Biochemist: The target is a transglutaminase-like domain-containing protein from Chloroflexota: MGKLLFMLETESQRRGLIQPGQDIDAKAAFALVRDMPYQRASSRAPEAVIQEWRGTCSGKHYLLDRIFEEEGMESKVIMCTHRFTEETTANYPSELREVVARGPVPDVHTYVRLKTDAGWMTVDATWPAKTEPLGMTVNS

The starting minibinder is: WAKPPYKDIEYEFEASSDDDDVEGILKVFTPEEVEEILEADGEHYLFYQFAKEKGMSLEDFLSYFFF

A model of the two together, with the target as the first chain:
Amino acid sequence: MGKLLFMLETESQRRGLIQPGQDIDAKAAFALVRDMPYQRASSRAPEAVIQEWRGTCSGKHYLLDRIFEEEGMESKVIMCTHRFTEETTANYPSELREVVARGPVPDVHTYVRLKTDAGWMTVDATWPAKTEPLGMTVNS
Amino acid sequence: WAKPPYKDIEYEFEASSDDDDVEGILKVFTPEEVEEILEADGEHYLFYQFAKEKGMSLEDFLSYFFF
Repeated sequence: MGKLLFMLETESQRRGLIQPGQDIDAKAAFALVRDMPYQRASSRAPEAVIQEWRGTCSGKHYLLDRIFEEEGMESKVIMCTHRFTEETTANYPSELREVVARGPVPDVHTYVRLKTDAGWMTVDATWPAKTEPLGMTVNS
Repeated sequence: WAKPPYKDIEYEFEASSDDDDVEGILKVFTPEEVEEILEADGEHYLFYQFAKEKGMSLEDFLSYFFF
């Protein structure tokens, strides 16, 4: 068990998110990180994200990339550019859609690609499960 | 584990350092757009722009919608 996964396990137990003595695997780590509040920590350093229990796409995904690497998996952090459009934000709250209605909004997004037997798999833990009713894409 | 993050990805690259990340972004966006995105410090820029227009901090905005 790598250092960061152990830190995540310890903090999760302290917060009552897993049972005492429960080991977590990579999939459980994904879900725990995903469900951290979407907020910037003091830095995107993995230790800060764990200790403060919050992250944006960059904080969460640099943490997951490091966890996967420490567990002997092959992963990489991907950055992409896109624009929020009326079409891509149709399920967002009306207040946000009003911004997009005035023109596309540029954004940079950070996520992970993880190597599997079937090839590279996209891993995106940005949005906590509780944000799904607000129109955010939540993965499991 | 993931649906594709966004359907309309214009440019995608492997992140390795802060300098490389900025150079990739500059290939797609204008300097003005890059400056604003960097000011948001990696946060969801649509939320950042909305909070700025409403005269609230991004933290207050996120608390309003997510907490």

Structural biologist: Every structure and every effect on binding here is a computed prediction, not a measurement.

Biochemist: Does changing the binder's Val28 to Ala and Phe67 to Met improve binding?

Structural biologist: No, the prediction is roughly neutral. Both side chains get smaller, one in the first helix and one at the tail. The binder has no reliable placement on the target before or after, so the starting design stays.

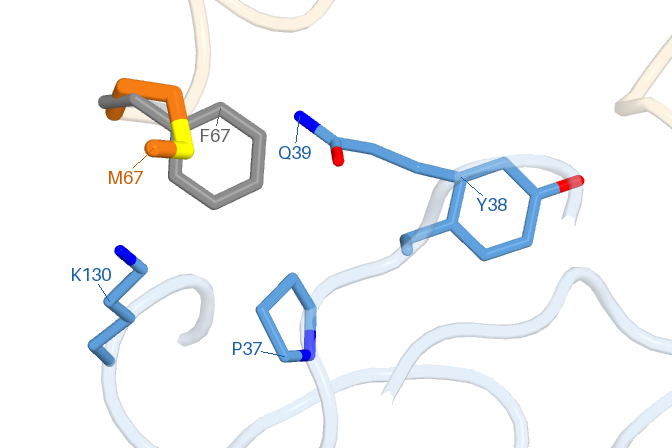
Phe67 to Met near target Pro37, Tyr38 and Lys130, with the old side chain gray, the new one orange and target residues blue. Here and below, any dashes link polar atoms that lie close in one sampled model; only those that persist from model to model count as bonds in the text.

Biochemist: Could Pro4 to Leu with Asp8 to Gly cost the binder some grip?

Structural biologist: No, the predicted grip tightens, and both changes carry forward. The binder now takes a definite position. In its opening loop, Leu4 rests against target Tyr111, Thr122 and Asp124, while Gly8 grazes target Thr81 and His82. Either change could be responsible.

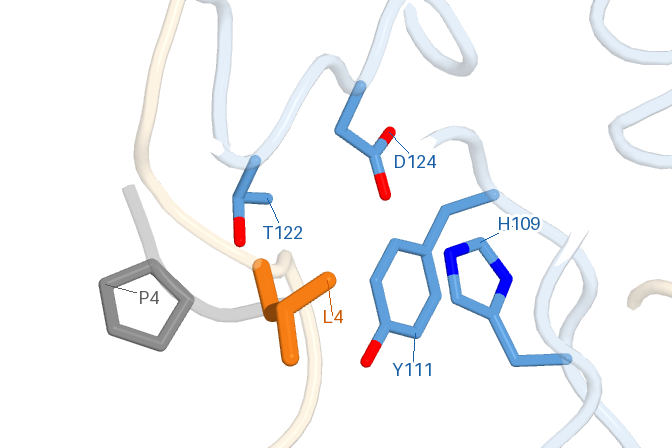
Pro4 to Leu beside target Tyr111, Thr122 and Asp124.

Biochemist: Does Tyr45 to Met leave affinity intact?

Structural biologist: Predicted affinity actually increases, making this the best design so far. In the third helix, Met45 keeps the tyrosine's packing against target Pro106 and Asp107 and its backbone hydrogen bond to Asp107, but loses target Val105. A flexible side chain may fit more easily, though the contacts don't explain the gain.

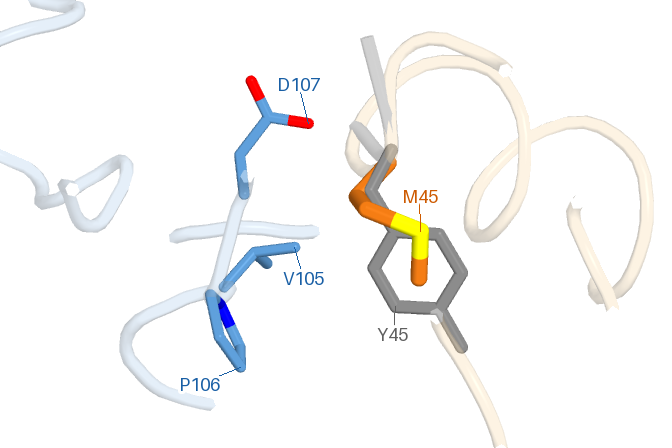
Tyr45 to Met beside target Val105, Pro106 and Asp107.

Biochemist: Up, down or flat: how does Phe47 to Arg affect binding?

Structural biologist: Sharply down in the prediction. Phe47, also in the third helix, sits against target Tyr38, Leu96, Trp127 and Met136. With arginine the binder has no dependable placement, probably because this greasy patch cannot accommodate a charge.

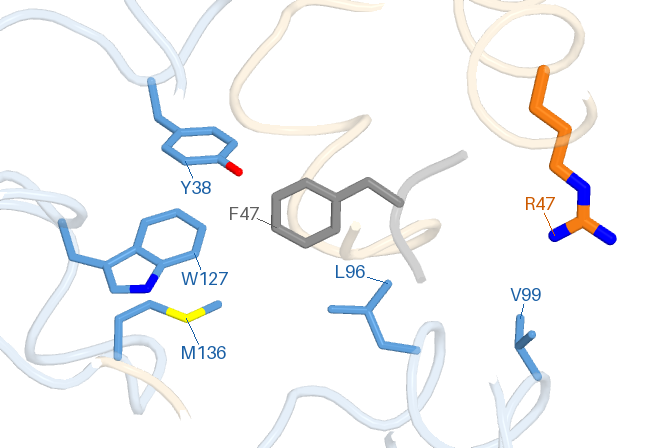
Phe47 to Arg, overlaid on the earlier pose, near target Tyr38, Leu96, Trp127 and Met136.

Biochemist: Does Glu33 to Tyr with Leu46 to Phe improve binding?

Structural biologist: No, predicted binding is far worse, with no clear docking. Glu33, in the second helix, loses its salt bridge to target Arg83. Leu46 normally nestles among target Phe84, Tyr92, Leu96, Val99 and Val100, where a ring may be too bulky. This step cannot separate the two effects.

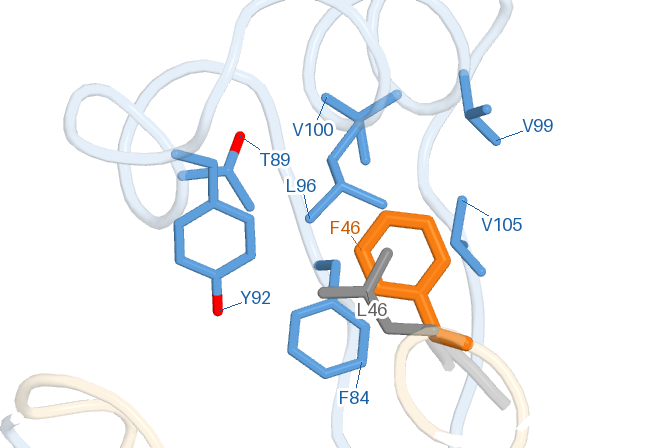
Leu46 to Phe among target Phe84, Tyr92, Leu96 and Val100.

Biochemist: Could Ala2 to Phe with Phe50 to Glu cost some grip?

Structural biologist: Yes, the modelled grip loosens greatly, and the placement becomes uncertain. Ala2 only brushes the target, whereas Phe50, in the third helix, lies against target Glu95, Leu96 and Val99. Glutamate there plausibly sacrifices nonpolar packing and repels Glu95, though it isn't tested alone.

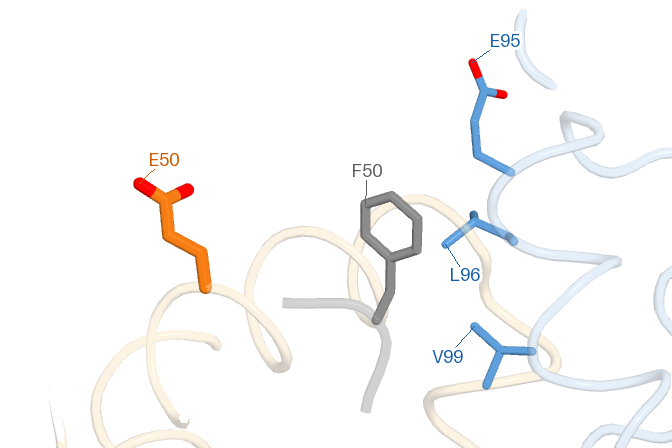
Phe50 to Glu, overlaid on the earlier pose, near target Glu95, Leu96 and Val99.

Biochemist: Does Glu12 to Asp leave affinity intact?

Structural biologist: Yes, predicted affinity is about the same, so Glu12 stays. From the binder's strand, it hydrogen-bonds to target Tyr111 and forms a salt bridge with target Arg113. The shorter aspartate pairs with target Lys76 instead, which may compensate.

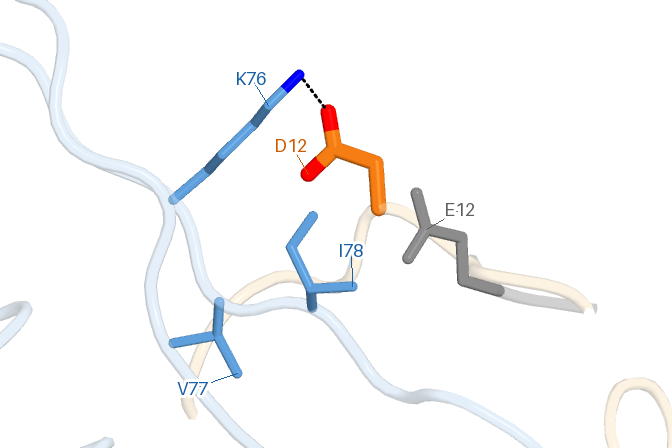
Glu12 to Asp near target Lys76 and Ile78, with the old binder overlaid on the new pose.

Biochemist: Up, down or flat for Gly8 to Ala with Leu46 to Thr?

Structural biologist: Far down, with no convincing complex predicted. Smaller, more polar threonine probably fills Leu46's hydrophobic site poorly. Alanine could also restrict the loop at Gly8, so the cause is unresolved.

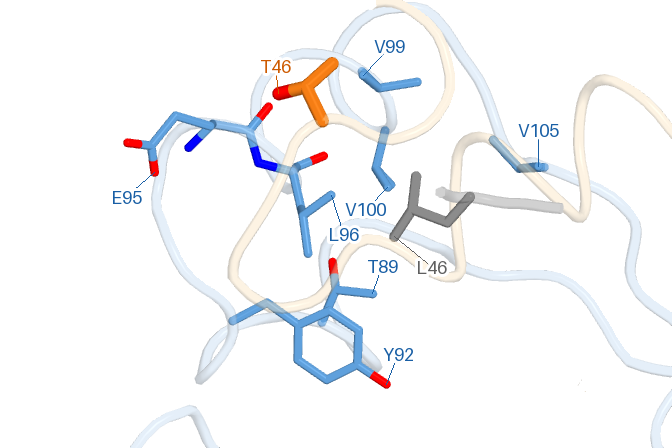
Leu46 to Thr, overlaid on the earlier pose, near target Tyr92, Leu96, Val99 and Val100.

Biochemist: Do Asp41 to Gln, Gly42 to Asp and Glu43 to Ala together improve binding?

Structural biologist: No, computed binding is much worse, and no pose is trustworthy. In the unchanged loop, Asp41 forms salt bridges with target Arg40 and Arg44, and Glu43 with Arg40. Losing those pairs, or glycine's flexibility, might be the cause.

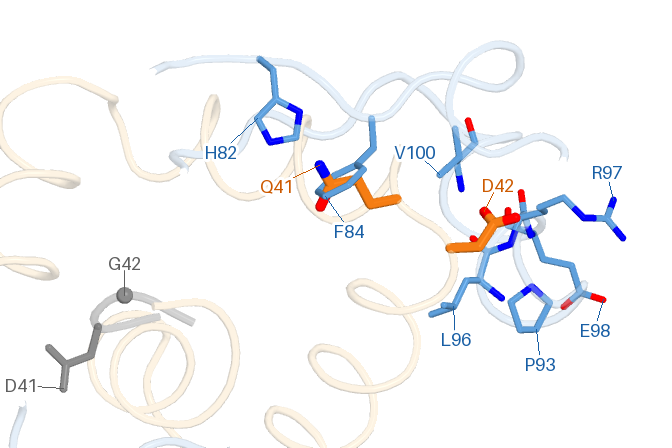
Gly42 to Asp and Asp41 to Gln, overlaid on the earlier pose, with target His82, Phe84, Pro93 and Leu96.

Biochemist: Could Glu12 to Asn with Val28 to Leu weaken the grip?

Structural biologist: Yes, the predicted grip loosens. Asn12 still touches target Ile78 and Cys80 but loses the bonds to Tyr111 and Arg113, and Leu28 meets target Thr81 more lightly than valine does. Since aspartate is tolerated at position 12, the lost charge is a reasonable suspect.

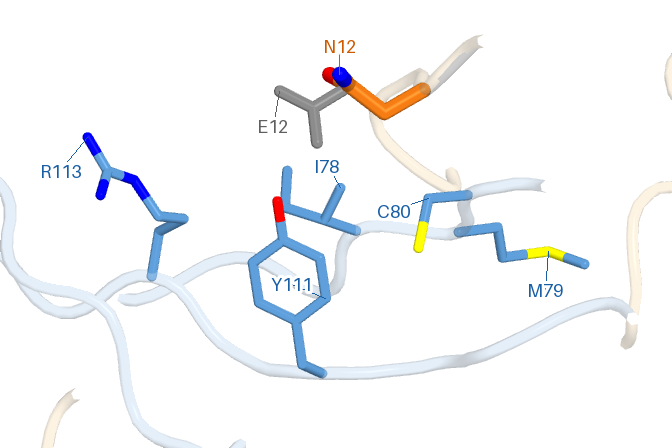
Glu12 to Asn near target Ile78, Cys80, Tyr111 and Arg113.

Biochemist: Does Asp19 to Asn with Phe50 to Lys leave affinity intact?

Structural biologist: No, expected affinity drops steeply, and the binder shifts. Position 19, in the first helix, makes no lasting contact either way. Lys50 reaches target Val99 and Val105 but gives up Glu95 and Leu96, again suggesting that a charged chain replaces this ring poorly.

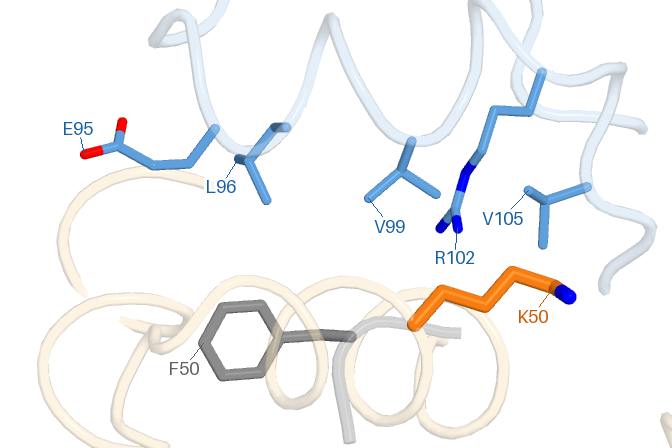
Phe50 to Lys near target Glu95, Leu96, Val99 and Val105.

Biochemist: Up, down or flat for Leu4 to Pro with Tyr11 to Asp?

Structural biologist: Flat in the prediction, so neither is kept. Strand position 11 holds target Thr81 through backbone hydrogen bonds, which aspartate preserves. Pro4 loses the leucine's packing, so Leu4 seems dispensable, at least in this combination.

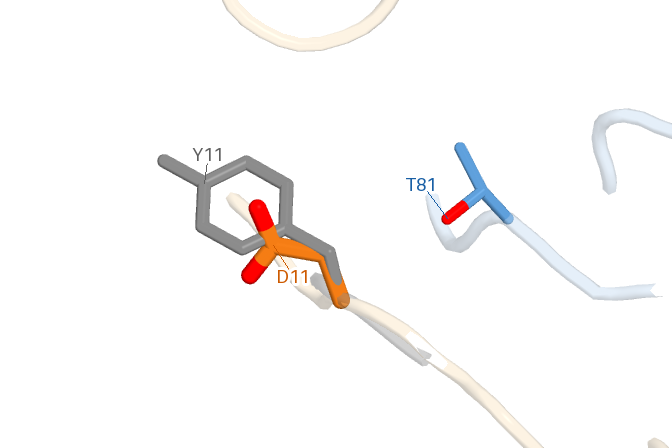
Tyr11 to Asp beside target Thr81.

Biochemist: Does Tyr6 to Pro improve binding?

Structural biologist: No, it is predicted to be roughly neutral, and Tyr6 stays. This loop tyrosine lies against target His82, Phe84 and His109, while proline merely skims His109 and Tyr111. The contacts don't reveal why that loss is tolerated.

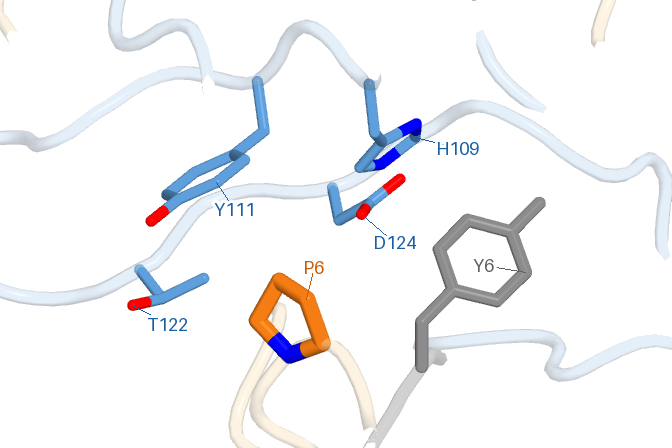
Tyr6 to Pro near target His109 and Tyr111, with the old binder overlaid on the new pose.

Biochemist: Could Ala2 to Phe with Glu43 to Val cost some grip?

Structural biologist: No, the computed grip tightens greatly, giving a new best design so far. Phe2 only brushes target Thr122 and Asn139, as alanine does. Val43 still leans on target Arg40, though the salt bridges to it from binder positions 41 and 43 disappear. Binder Ala40, Gly42 and His44 gain backbone hydrogen bonds to target Arg40, Thr56 and Tyr38, respectively. The loop may seat better, but neither change is isolated.

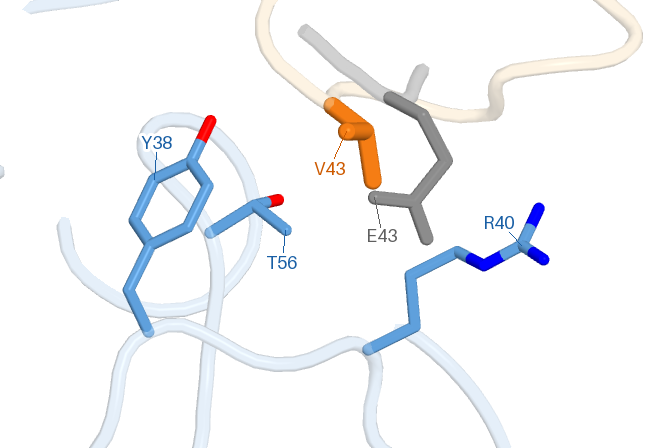
Glu43 to Val near target Tyr38, Arg40 and Thr56.

Biochemist: Does Leu4 to Thr leave affinity intact?

Structural biologist: No, predicted affinity drops, so Leu4 stays. Its packing against target Tyr111 and Thr122 fades to a light touch, and binder Tyr6 and Gly42 lose hydrogen bonds to target Trp127 and Thr56. Given the earlier neutral step with proline here, those indirect losses may matter more than the packing.

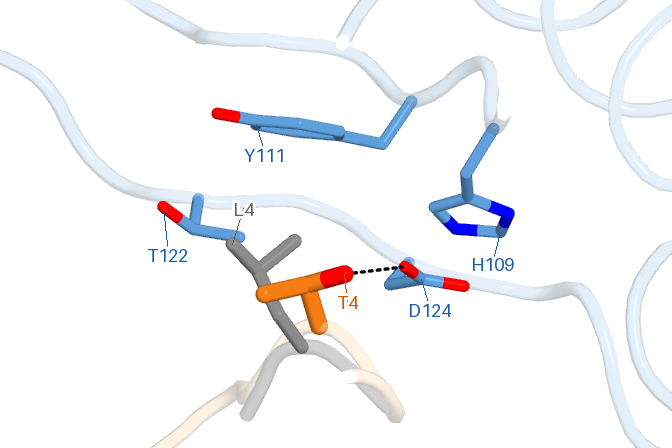
Leu4 to Thr beside target Tyr111, Thr122 and Asp124.

Biochemist: Up, down or flat for Tyr11 to Phe, Val28 to Thr and Gln49 to Val?

Structural biologist: Up in the prediction, and all three are kept. Phe11 retains the backbone bonds to target Thr81, and position 49, in the third helix, still only grazes target Val99 and Val105. Thr28 keeps valine's packing on Thr81 and adds a hydrogen bond, a plausible but unproven source of the gain.

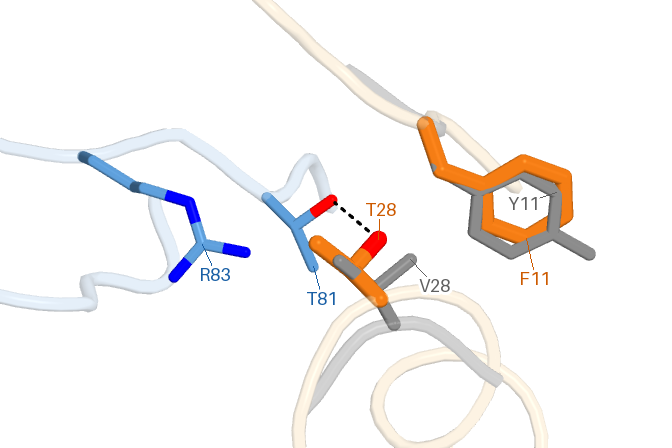
Tyr11 to Phe and Val28 to Thr near target Thr81 and Arg83.

Biochemist: Which design is best overall?

Structural biologist: That one, which is predicted to bind far better than the start: WFKLPYKGIEFEFEASSDDDDVEGILKTFTPEEVEEILEADGVHMLFYVFAKEKGMSLEDFLSYFFF

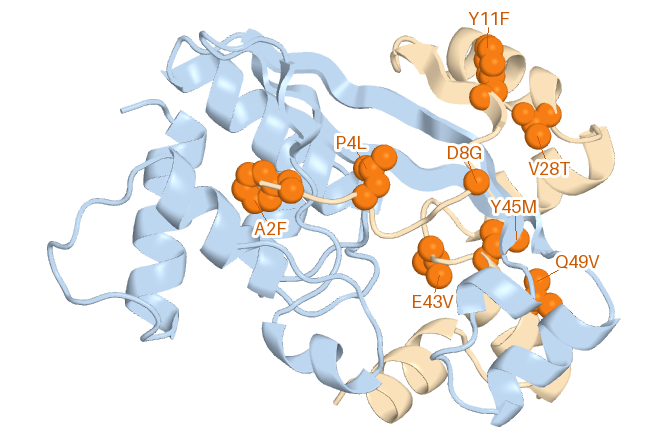
The whole final complex, with the target pale blue, the binder pale orange and side chains that differ from the start as orange spheres.

Biochemist: What does this target want from a binder?

Structural biologist: The predictions favor a hydrophobic helix face, with binder Leu46, Phe47 and Phe50 around target Leu96, and binder Met45 against target Pro106. They also favor a strand, binder positions 10 to 13, bonded through its backbone to target Met79 and Thr81. Position 11 accepts varied side chains, while position 12 seems to prefer an acid.

At the binder's edges, leucine beats threonine at position 4, and Phe2, Gly8, Thr28 and Val43 appear in favorable combinations. The predictions argue against arginine at 47 and, less directly because the changes come in groups, against a charge at 50, a bulkier or polar residue at 46, or replacing Asp41, Gly42 and Glu43 all at once.